The target was a bacterial protein containing an MTH538 TIR-like domain, and the sequence used may represent just that domain. Its binding site combined a helical face, carrying both hydrophobic and charged side chains, with a neighboring strand available for backbone pairing.

Target sequence: MLRRVYFSYYFVQDIERFYVVRNSWAFHDIEEANIIDTAEFERIKQSGDKTVYQWIDDHLVDTSATVVLIGTETLNRPYVKHEIMESYKRGNAIIGVYIHNVRNMRTSLTSRKGEIHTIIGHTDQNEPIYFDEICDSIYDYVDDNGKKNMGEWIESAVEKKEIKVS

The starting binder, a 77-residue miniprotein: MMFVEKQPVELDGKEYLIEVVRSFENPNNRYLFLIDKETNEIVFVADKLTKEDVKEILEVASELSLEELIKFIESKQ

Modelled complex:
Amino acid sequence: MLRRVYFSYYFVQDIERFYVVRNSWAFHDIEEANIIDTAEFERIKQSGDKTVYQWIDDHLVDTSATVVLIGTETLNRPYVKHEIMESYKRGNAIIGVYIHNVRNMRTSLTSRKGEIHTIIGHTDQNEPIYFDEICDSIYDYVDDNGKKNMGEWIESAVEKKEIKVS
Amino acid sequence: MMFVEKQPVELDGKEYLIEVVRSFENPNNRYLFLIDKETNEIVFVADKLTKEDVKEILEVASELSLEELIKFIESKQ
């Protein structure tokens, strides 16, 4: 059975970097949880009932891992914060992967490193939750050879999370 | 979160995949990725494509060489 993984990133700034990551990593063992085909999109538009947040929650169902692709502004995005917090509540393995060193395909430019000590939510007691405190592991896609290693990063984090549950 | 439309195409005797991508936040701005299916390399990318641009591209893609397709897509920029 393929591992169902949710990829959290800032589309506008990083979709091209995400496509480099996605296509350089052969995902034979991964089902990407957050891709919608045109038919599904049209159903969502016609219904008018679902928010983006509701869609996120629905697509986290049956995932075991969330990979946060960290660009400059990624952790400041409300949708990304929601994806991370819902993943945390579900008990998913949460893997941070810096992508700022991945060159944009058209400009060849890198971007600035995102700040990971960033409030992504609050506890029931209204205490801040910081991403770097709940992230199970963190890597740099370029410096840590993500092209070769990203599959293993995901599996290692899931195994550790499953051991803790037992 | 993204919406992906996929169309395989043969160019110059070789298989490629066209992926057209949109977000919920800005569904009218389409990115197009042209991917070599054998290597998974992205050989070309464009953005700011309309629905009509994509329709025209997909209609003519199988009739063009790789170079001609890239130039046609660039003409929509």
């Amino acid at each position: 059975m393929l591992r169902r993984v949710y990829f959290s990133y800032y589309f506008v700034q990083d979709i091209e970097r995400f496509y480099v990551v996605r296509n350089s990593w052969a995902f034979h063992d991964i089902e990407e949880a957050n891709i919608i085909d045109t038919a599904e999109f049209e159903r969502i538009k016609q219904s008018g009932d679902k928010t983006v947040y509701q869609w996120i929650d629905d697509h986290l169902v049956d995932t075991s891992a969330t990979v946060v692709l960290i660009g400059t502004e990624t952790l400041n995005r409300p949708y990304v914060k929601h994806e991370i917090m819902e993943s945390y509540k579900r008990g998913n393995a949460i893997i941070g992967v810096y992508i700022h060193n991945v060159r944009n395909m058209r400009t060849s430019l890198t971007s600035r490193k995102g700040e990971i000590h960033t409030i992504i939510g609050h506890t029931d007691q209204n205490e801040p939750i910081y991403f770097d405190e709940i992230c199970d592991s963190i890597y740099d896609y370029v410096d840590d050879n993500g092209k070769k290693n990203m599959g293993e990063w995901i599996e290692s984090a899931v195994e550790k999370k499953e051991i803790k549950v037992s | 979160m993204m919406f992906v439309e996929k169309q395989p195409v043969e160019l110059d005797g070789k298989e490629y995949l066209i992926e057209v991508v949109r977000s919920f936040e800005n569904p009218n701005n389409r990115y197009l990725f042209l991917i070599d299916k054998e290597t998974n390399e992205i050989v070309f990318v464009a953005d700011k494509l309309t629905k009509e641009d994509v329709k025209e591209i997909l209609e003519v893609a199988s009739e063009l060489s790789l170079e001609e397709l890239i130039k046609f897509i660039e003409s929509k920029q």

The binder's first strand paired with the target at I36, while its other strands lay against the helix bearing target F11, I15, Y19 and R22. All structures and effects on binding were computed, and none has been tested by experiment. Each mutant was made from, and compared with, the best design up to that point, called the reference.

The first mutant combined E5R and V21P. Binder E5 had only grazed target T38, whereas V21, in the second strand, had rested against target F11, I15 and Y19. Predicted affinity increased, and this mutant became the reference. R5 and P21 kept the same partners, while binder N40 gained hydrogen bonds and packing with target N23. The compact proline ring may have suited the hydrophobic patch, but neither replacement was tested alone.

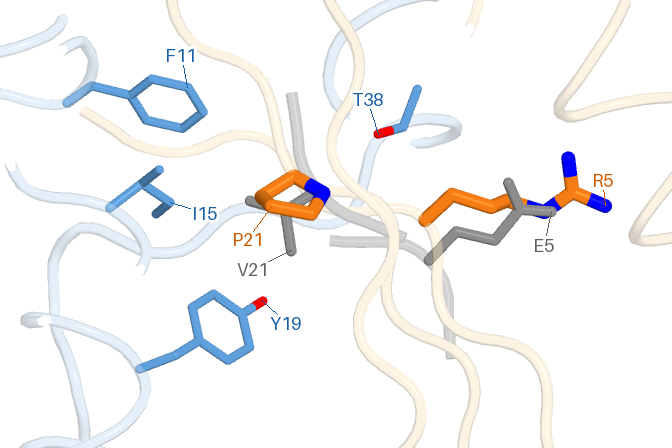
V21P and E5R are shown near target F11, I15, Y19 and T38, with old side chains in gray, new ones in orange and target residues in blue. Only one of the repeated predictions is pictured each time, with dashes for its possible hydrogen bonds; a bond that most other predictions lack is treated as absent in the text.

P21A and S23E came next. Binder P21 had touched target F11, I15 and Y19, and the loop residue S23 had touched target F11. Predicted binding was essentially unchanged, so the reference was kept. Of those partners, A21 reached only Y19, and E23 still met F11. Binder E25 lost a salt bridge to target R77, but binder M2 gained contact with target I15, perhaps compensating in part.

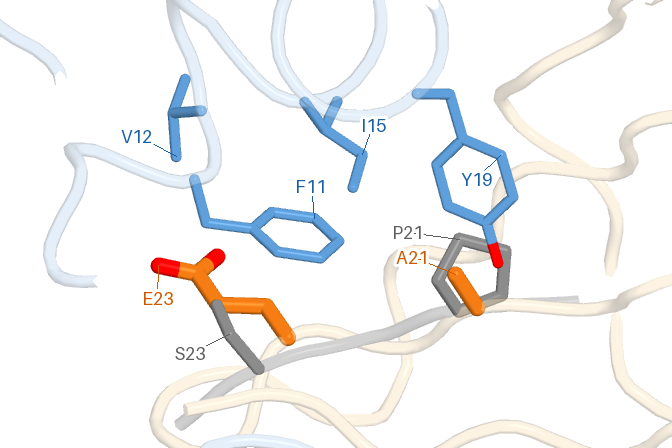
P21A and S23E are shown with target F11, V12, I15 and Y19.

M1S was then paired with N40S. The binder's N-terminal methionine had nestled among target Y6, N34, I36, I56 and H59, and its N40 had hydrogen-bonded to target N23. Predicted binding was weaker. S1 exchanged that packing for a hydrogen bond to target E83, and S40 retained only its backbone bond to N23. Either shortened side chain could have been responsible.

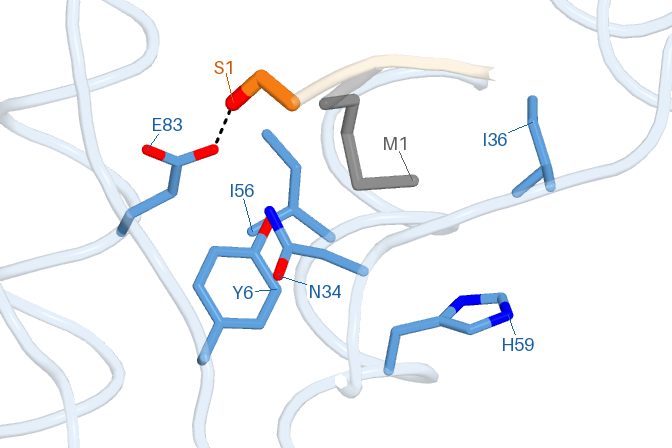
M1S is shown among target Y6, N34, I36, I56, H59 and E83.

The single replacement P21Y put an aromatic ring where proline had met target F11, I15 and Y19. Predicted affinity decreased sharply. The tyrosine kept those neighbors and added a hydrogen bond to target R22, but binder M2 lost its backbone pairing with target N34, and binder N40 lost part of its hold on target N23. Since valine, proline and alanine had all been accommodated, the bulkier ring probably shifted the binder's seating.

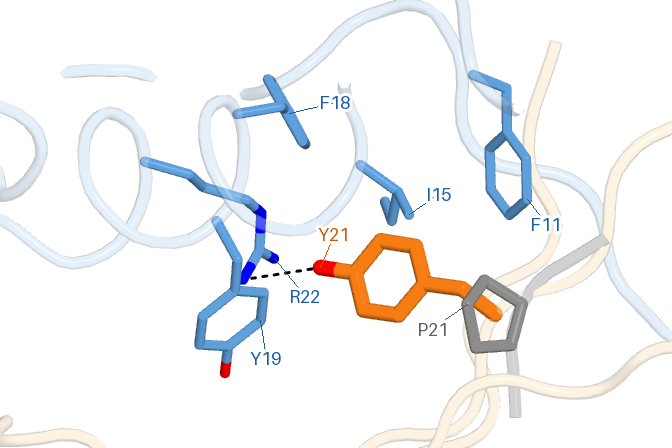
P21Y is shown beside target F11, I15, F18, Y19 and R22.

F24E introduced a charge at a binder loop position that had contacted target F41 and V52. There was little change in predicted affinity, and the reference stood. E24 stayed against V52 but no longer reached F41, suggesting that this aromatic contact contributed little.

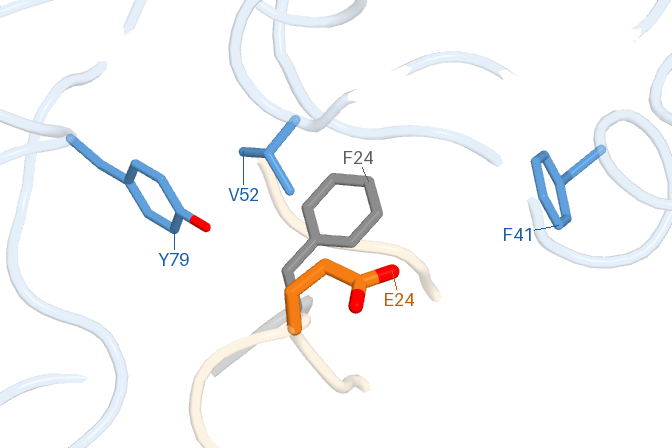
F24E is shown with target F41, V52 and Y79.

Another mutant carried K6A, E25D and F33K. Binder K6 had sat near the like charge of target R22, and E25 had touched target Y10 and Y79 while forming a salt bridge with R77. Binder F33, in the third strand, had covered target I15, E16 and Y19. Predicted binding was far weaker. The binder could no longer be placed reliably on the target, so its contacts offered no way to apportion the loss.

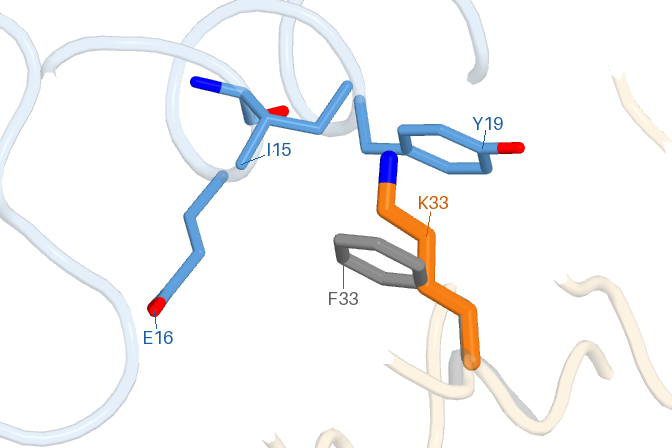
F33K is shown laid onto the reference pose, with target I15, E16 and Y19.

F33K was also made alone, changing only the ring that had covered target I15, E16 and Y19. Predicted affinity again decreased greatly, and no dependable bound arrangement emerged. This replacement was therefore sufficient to disrupt the modeled complex, probably because it removed a broad nonpolar surface and put a charge against the helix's hydrophobic face.

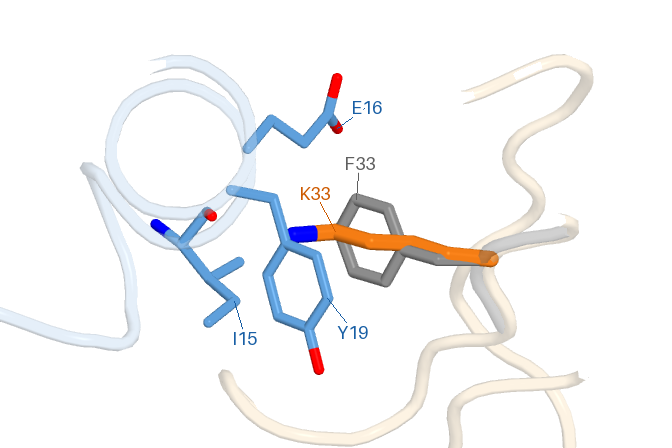
F33K alone is superimposed on the reference pose beside target I15, E16 and Y19.

M1L, F24E and K37Q were introduced together. Binder M1 had contacted target Y6, N34, I36, I56 and H59, binder F24 had met target F41 and V52, and binder K37 had lacked a steady partner. Predicted binding was stronger, and all three replacements entered the reference. L1 packed against target N34, I36, W55 and I56, with a backbone hydrogen bond to E83. Binder E24 retained target V52, and Q37 remained unengaged. Because F24E alone had been neutral, the fit of leucine among hydrophobic residues was a plausible explanation, although it was not isolated.

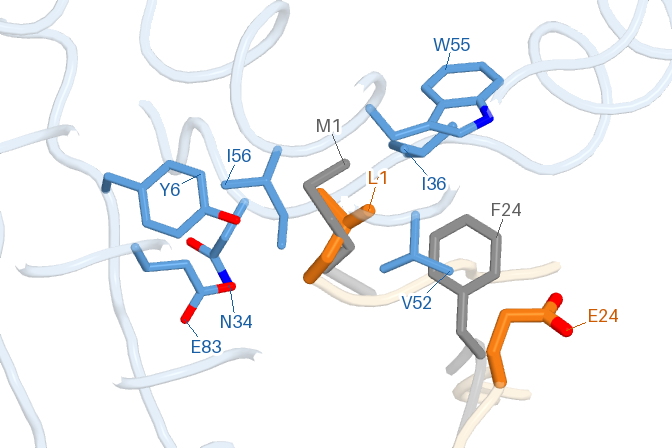
M1L and F24E are shown with target Y6, N34, I36, V52, W55, I56 and E83.

E19F replaced a second-strand glutamate that had packed against and hydrogen-bonded to target Y19 and formed a salt bridge with target R22. A large decrease in predicted affinity followed. Phenylalanine still touched Y19 but made neither polar interaction, and binder M2 and P21 lost contact with that tyrosine. The carboxylate apparently helped to position the binder in a way that packing alone could not.

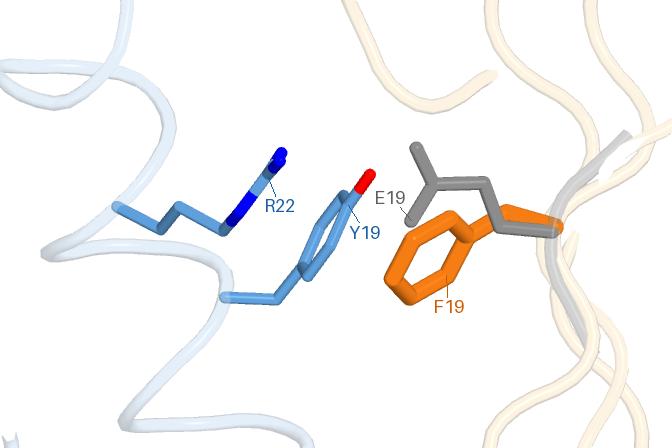
E19F is shown next to target Y19 and R22.

The next mutant joined E19F to R22M and I35L. In the reference, binder E19 had engaged target Y19 and R22, the binder's own R22 had brushed target F11 and F41, and binder I35 had leaned on target Y19. Predicted binding was much weaker, and the model gave no trustworthy placement. Loss of the glutamate could have accounted for this, and the other replacements did not rescue it.

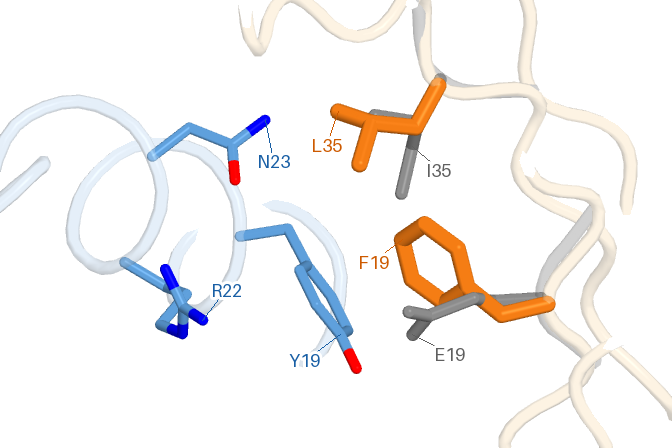
E19F and I35L are shown with target Y19, R22 and N23.

F3Y, F33L and I35Y altered three hydrophobic strand residues. Binder F3 had contacted target I36, F41 and W55, binder F33 had covered target I15, E16 and Y19, and binder I35 had also met Y19. Predicted affinity decreased steeply. Y3 lost target W55, L33 and Y35 touched only target Y19, and binder N40 lost its hydrogen bonds to target N23. Reduced coverage of the helix by leucine was a likely contributor, though the effects could not be separated.

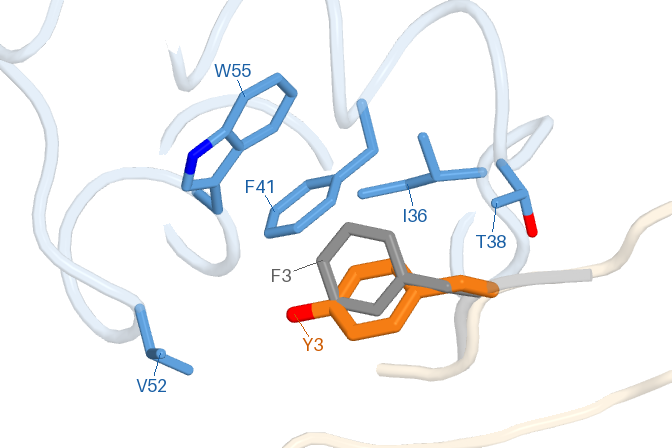
F3Y is shown among target I36, T38, F41, V52 and W55.

E19R and I35Q changed two binder residues that had touched target Y19, the glutamate also pairing with target R22. The mutant was predicted to bind far more weakly. R19 still lay against Y19, but without the hydrogen bond and with its positive charge close to the target arginine. Q35 left Y19 and merely grazed that arginine. Charge repulsion and lost nonpolar packing may both have mattered.

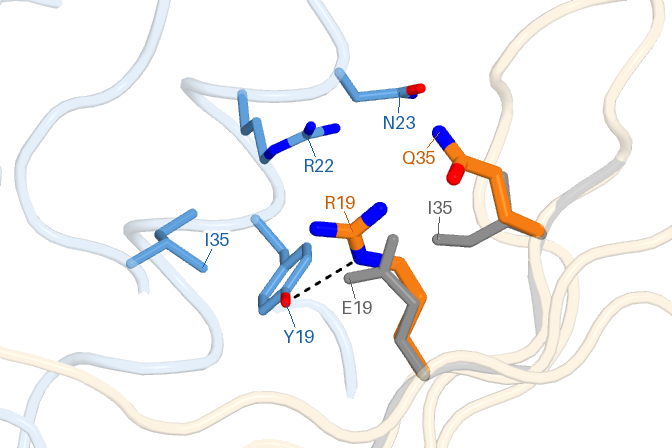
E19R and I35Q are shown with target Y19, R22, N23 and I35.

I42P changed a fourth-strand residue that had rested on target Y19, N23 and M105. Predicted affinity increased, and the proline was carried forward in the new reference. P42 kept Y19 and M105 and touched target V20 in place of N23. Binder F33 gained contact with M105, and the backbone of binder T39 bonded to N23 as binder N40 gave up some contacts there. Proline often disturbs strands, but here its compact ring and restricted backbone may have improved the fit against the helix.

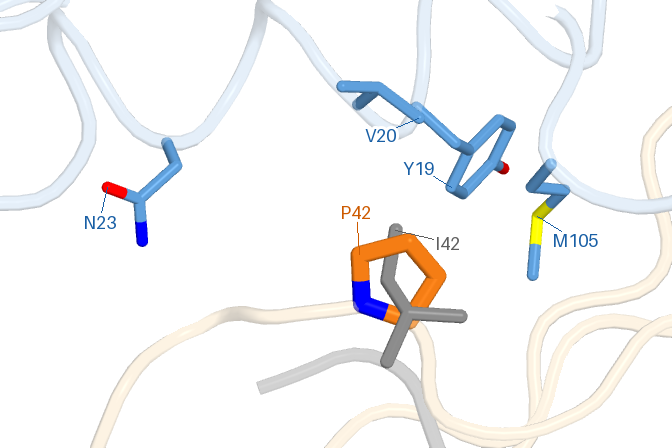
I42P is shown beside target Y19, V20, N23 and M105.

L1Q, R5I and R22Q followed. Binder L1 had packed among target N34, I36, W55, I56 and H59, with backbone bonds to Y6 and E83. The backbone of binder R5 had bonded to target T38, and binder R22 had skimmed target F11. Predicted binding became much weaker. Q1 retained only W55, I5 lost the T38 bond, and Q22 remained peripheral. The loss probably arose near the binder's N terminus, where polar glutamine would be a poor match for a largely hydrophobic pocket.

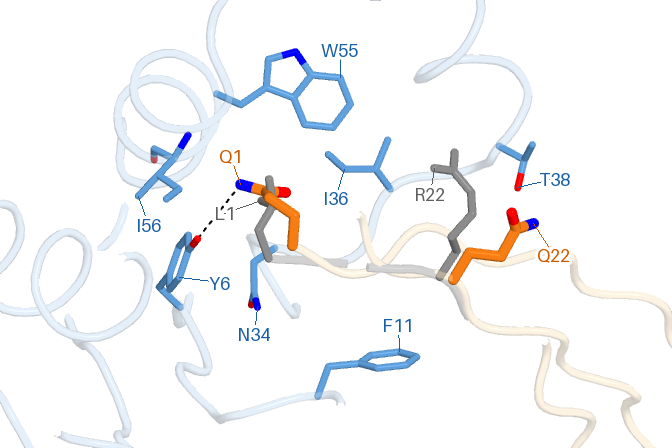
L1Q and R22Q are shown with target Y6, F11, N34, I36, T38, W55 and I56.

R22K preserved the positive charge of a binder residue that had made only glancing contact with target F11. Predicted affinity stayed about level, and the reference was retained. Lysine touched F11 just as lightly, as might be expected at the margin of an interface.

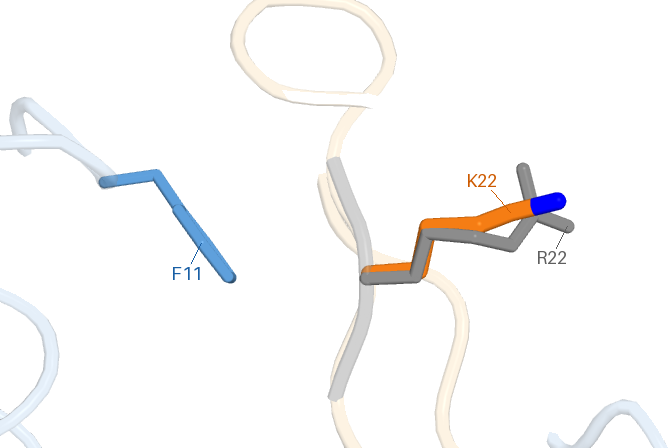
R22K is shown near target F11.

R22M removed the charge from the same binder position, at the edge of target F11. Predicted binding was again similar, so arginine stayed in the reference. Methionine made no closer contact, which suggested that neither charge nor added hydrophobicity counted for much here.

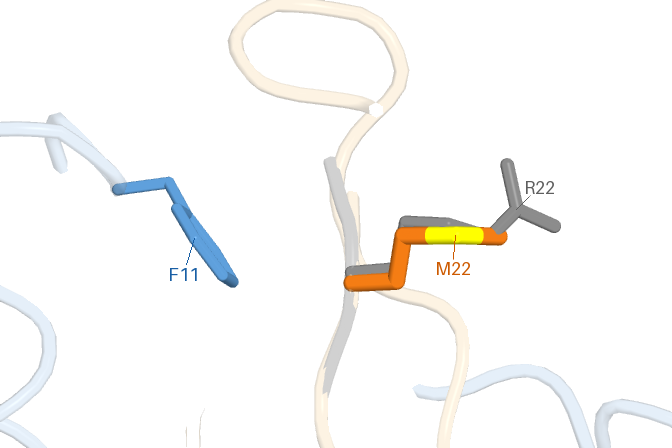
R22M is shown near target F11.

E19Y was combined with P42Q. Binder E19 had made its polar interactions with target Y19 and R22, and binder P42 had contacted target Y19, V20 and M105. The decrease in predicted affinity was large. The new tyrosine packed against both of the glutamate's partners without a hydrogen bond or salt bridge, while Q42 reached only M105. Binder T39 also lost its bond to target N23. Both replacements plausibly loosened the hold on the helix.

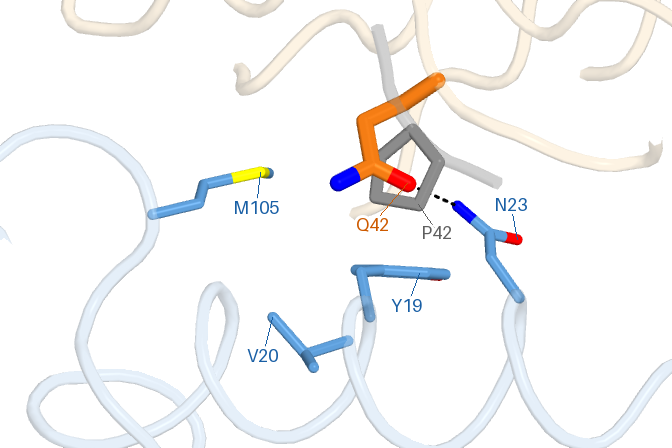
P42Q is shown with target Y19, V20, N23 and M105.

M2Q, E25D and P42E were made together. Binder M2 had lain among target F11, F18, Y19 and I35, its backbone paired with N34 and I36. Binder E25 had engaged target Y10, Y79 and R77, and binder P42 had met target Y19, V20 and M105. Predicted binding was far weaker. Q2 kept the backbone pairing and added a hydrogen bond to target Y9, but lost F18 and Y19. The shorter D25 retained only Y79, and E42 lost V20. The added hydrogen bond apparently could not offset the lost packing and salt bridge, though no single replacement could be blamed.

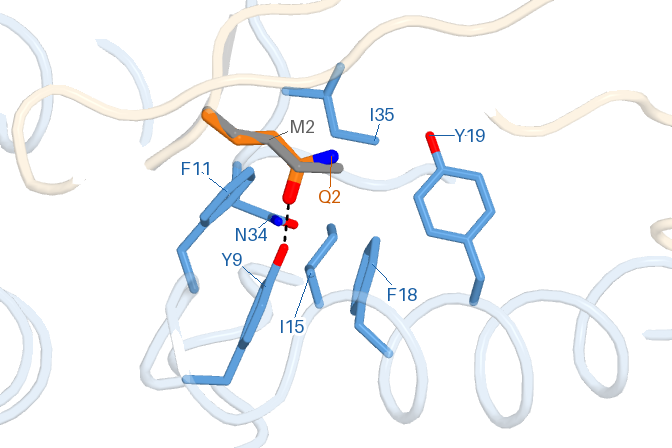
M2Q is shown among target Y9, F11, I15, F18, Y19, N34 and I35.

The best design overall was the reference established by I42P. It carried M1L, E5R, V21P, F24E, K37Q and I42P, its interface was modeled with confidence, and its predicted binding was far stronger than that of the starting binder.

Final sequence: LMFVRKQPVELDGKEYLIEVPRSEENPNNRYLFLIDQETNEPVFVADKLTKEDVKEILEVASELSLEELIKFIESKQ

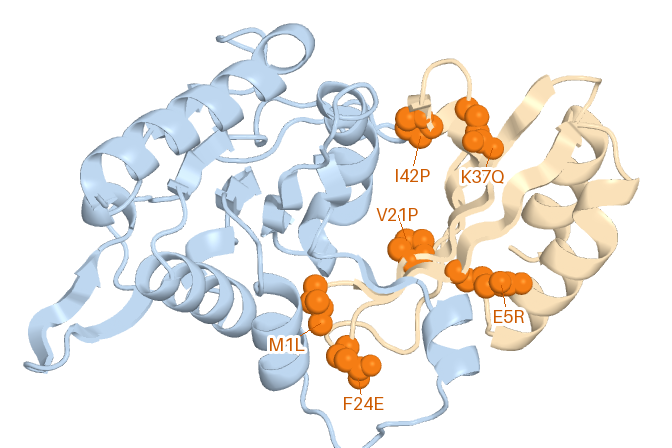
The whole final complex is shown with the target in pale blue, the binder in pale orange and the side chains that differ from the start as orange spheres.

Taken together, the predictions favored a binder that paired its first strand with target N34, I36 and T38 and surrounded target Y19 with close-fitting side chains. At the binder's N terminus they favored hydrophobic residues, with leucine at position 1 facing target W55 and I56 and methionine at position 2 facing target F18 and Y19, although this evidence came from combined replacements. Single replacements gave firmer support to glutamate at binder position 19, opposite target Y19 and R22, and to a small nonpolar residue at 21, phenylalanine at 33 and proline at 42. Binder positions 22 and 24 tolerated changes of charge. The predictions argued against bulk at 21, lysine at 33 and loss of the carboxylate at 19, and, less directly, against polar side chains at binder positions 1, 2, 35 and 42.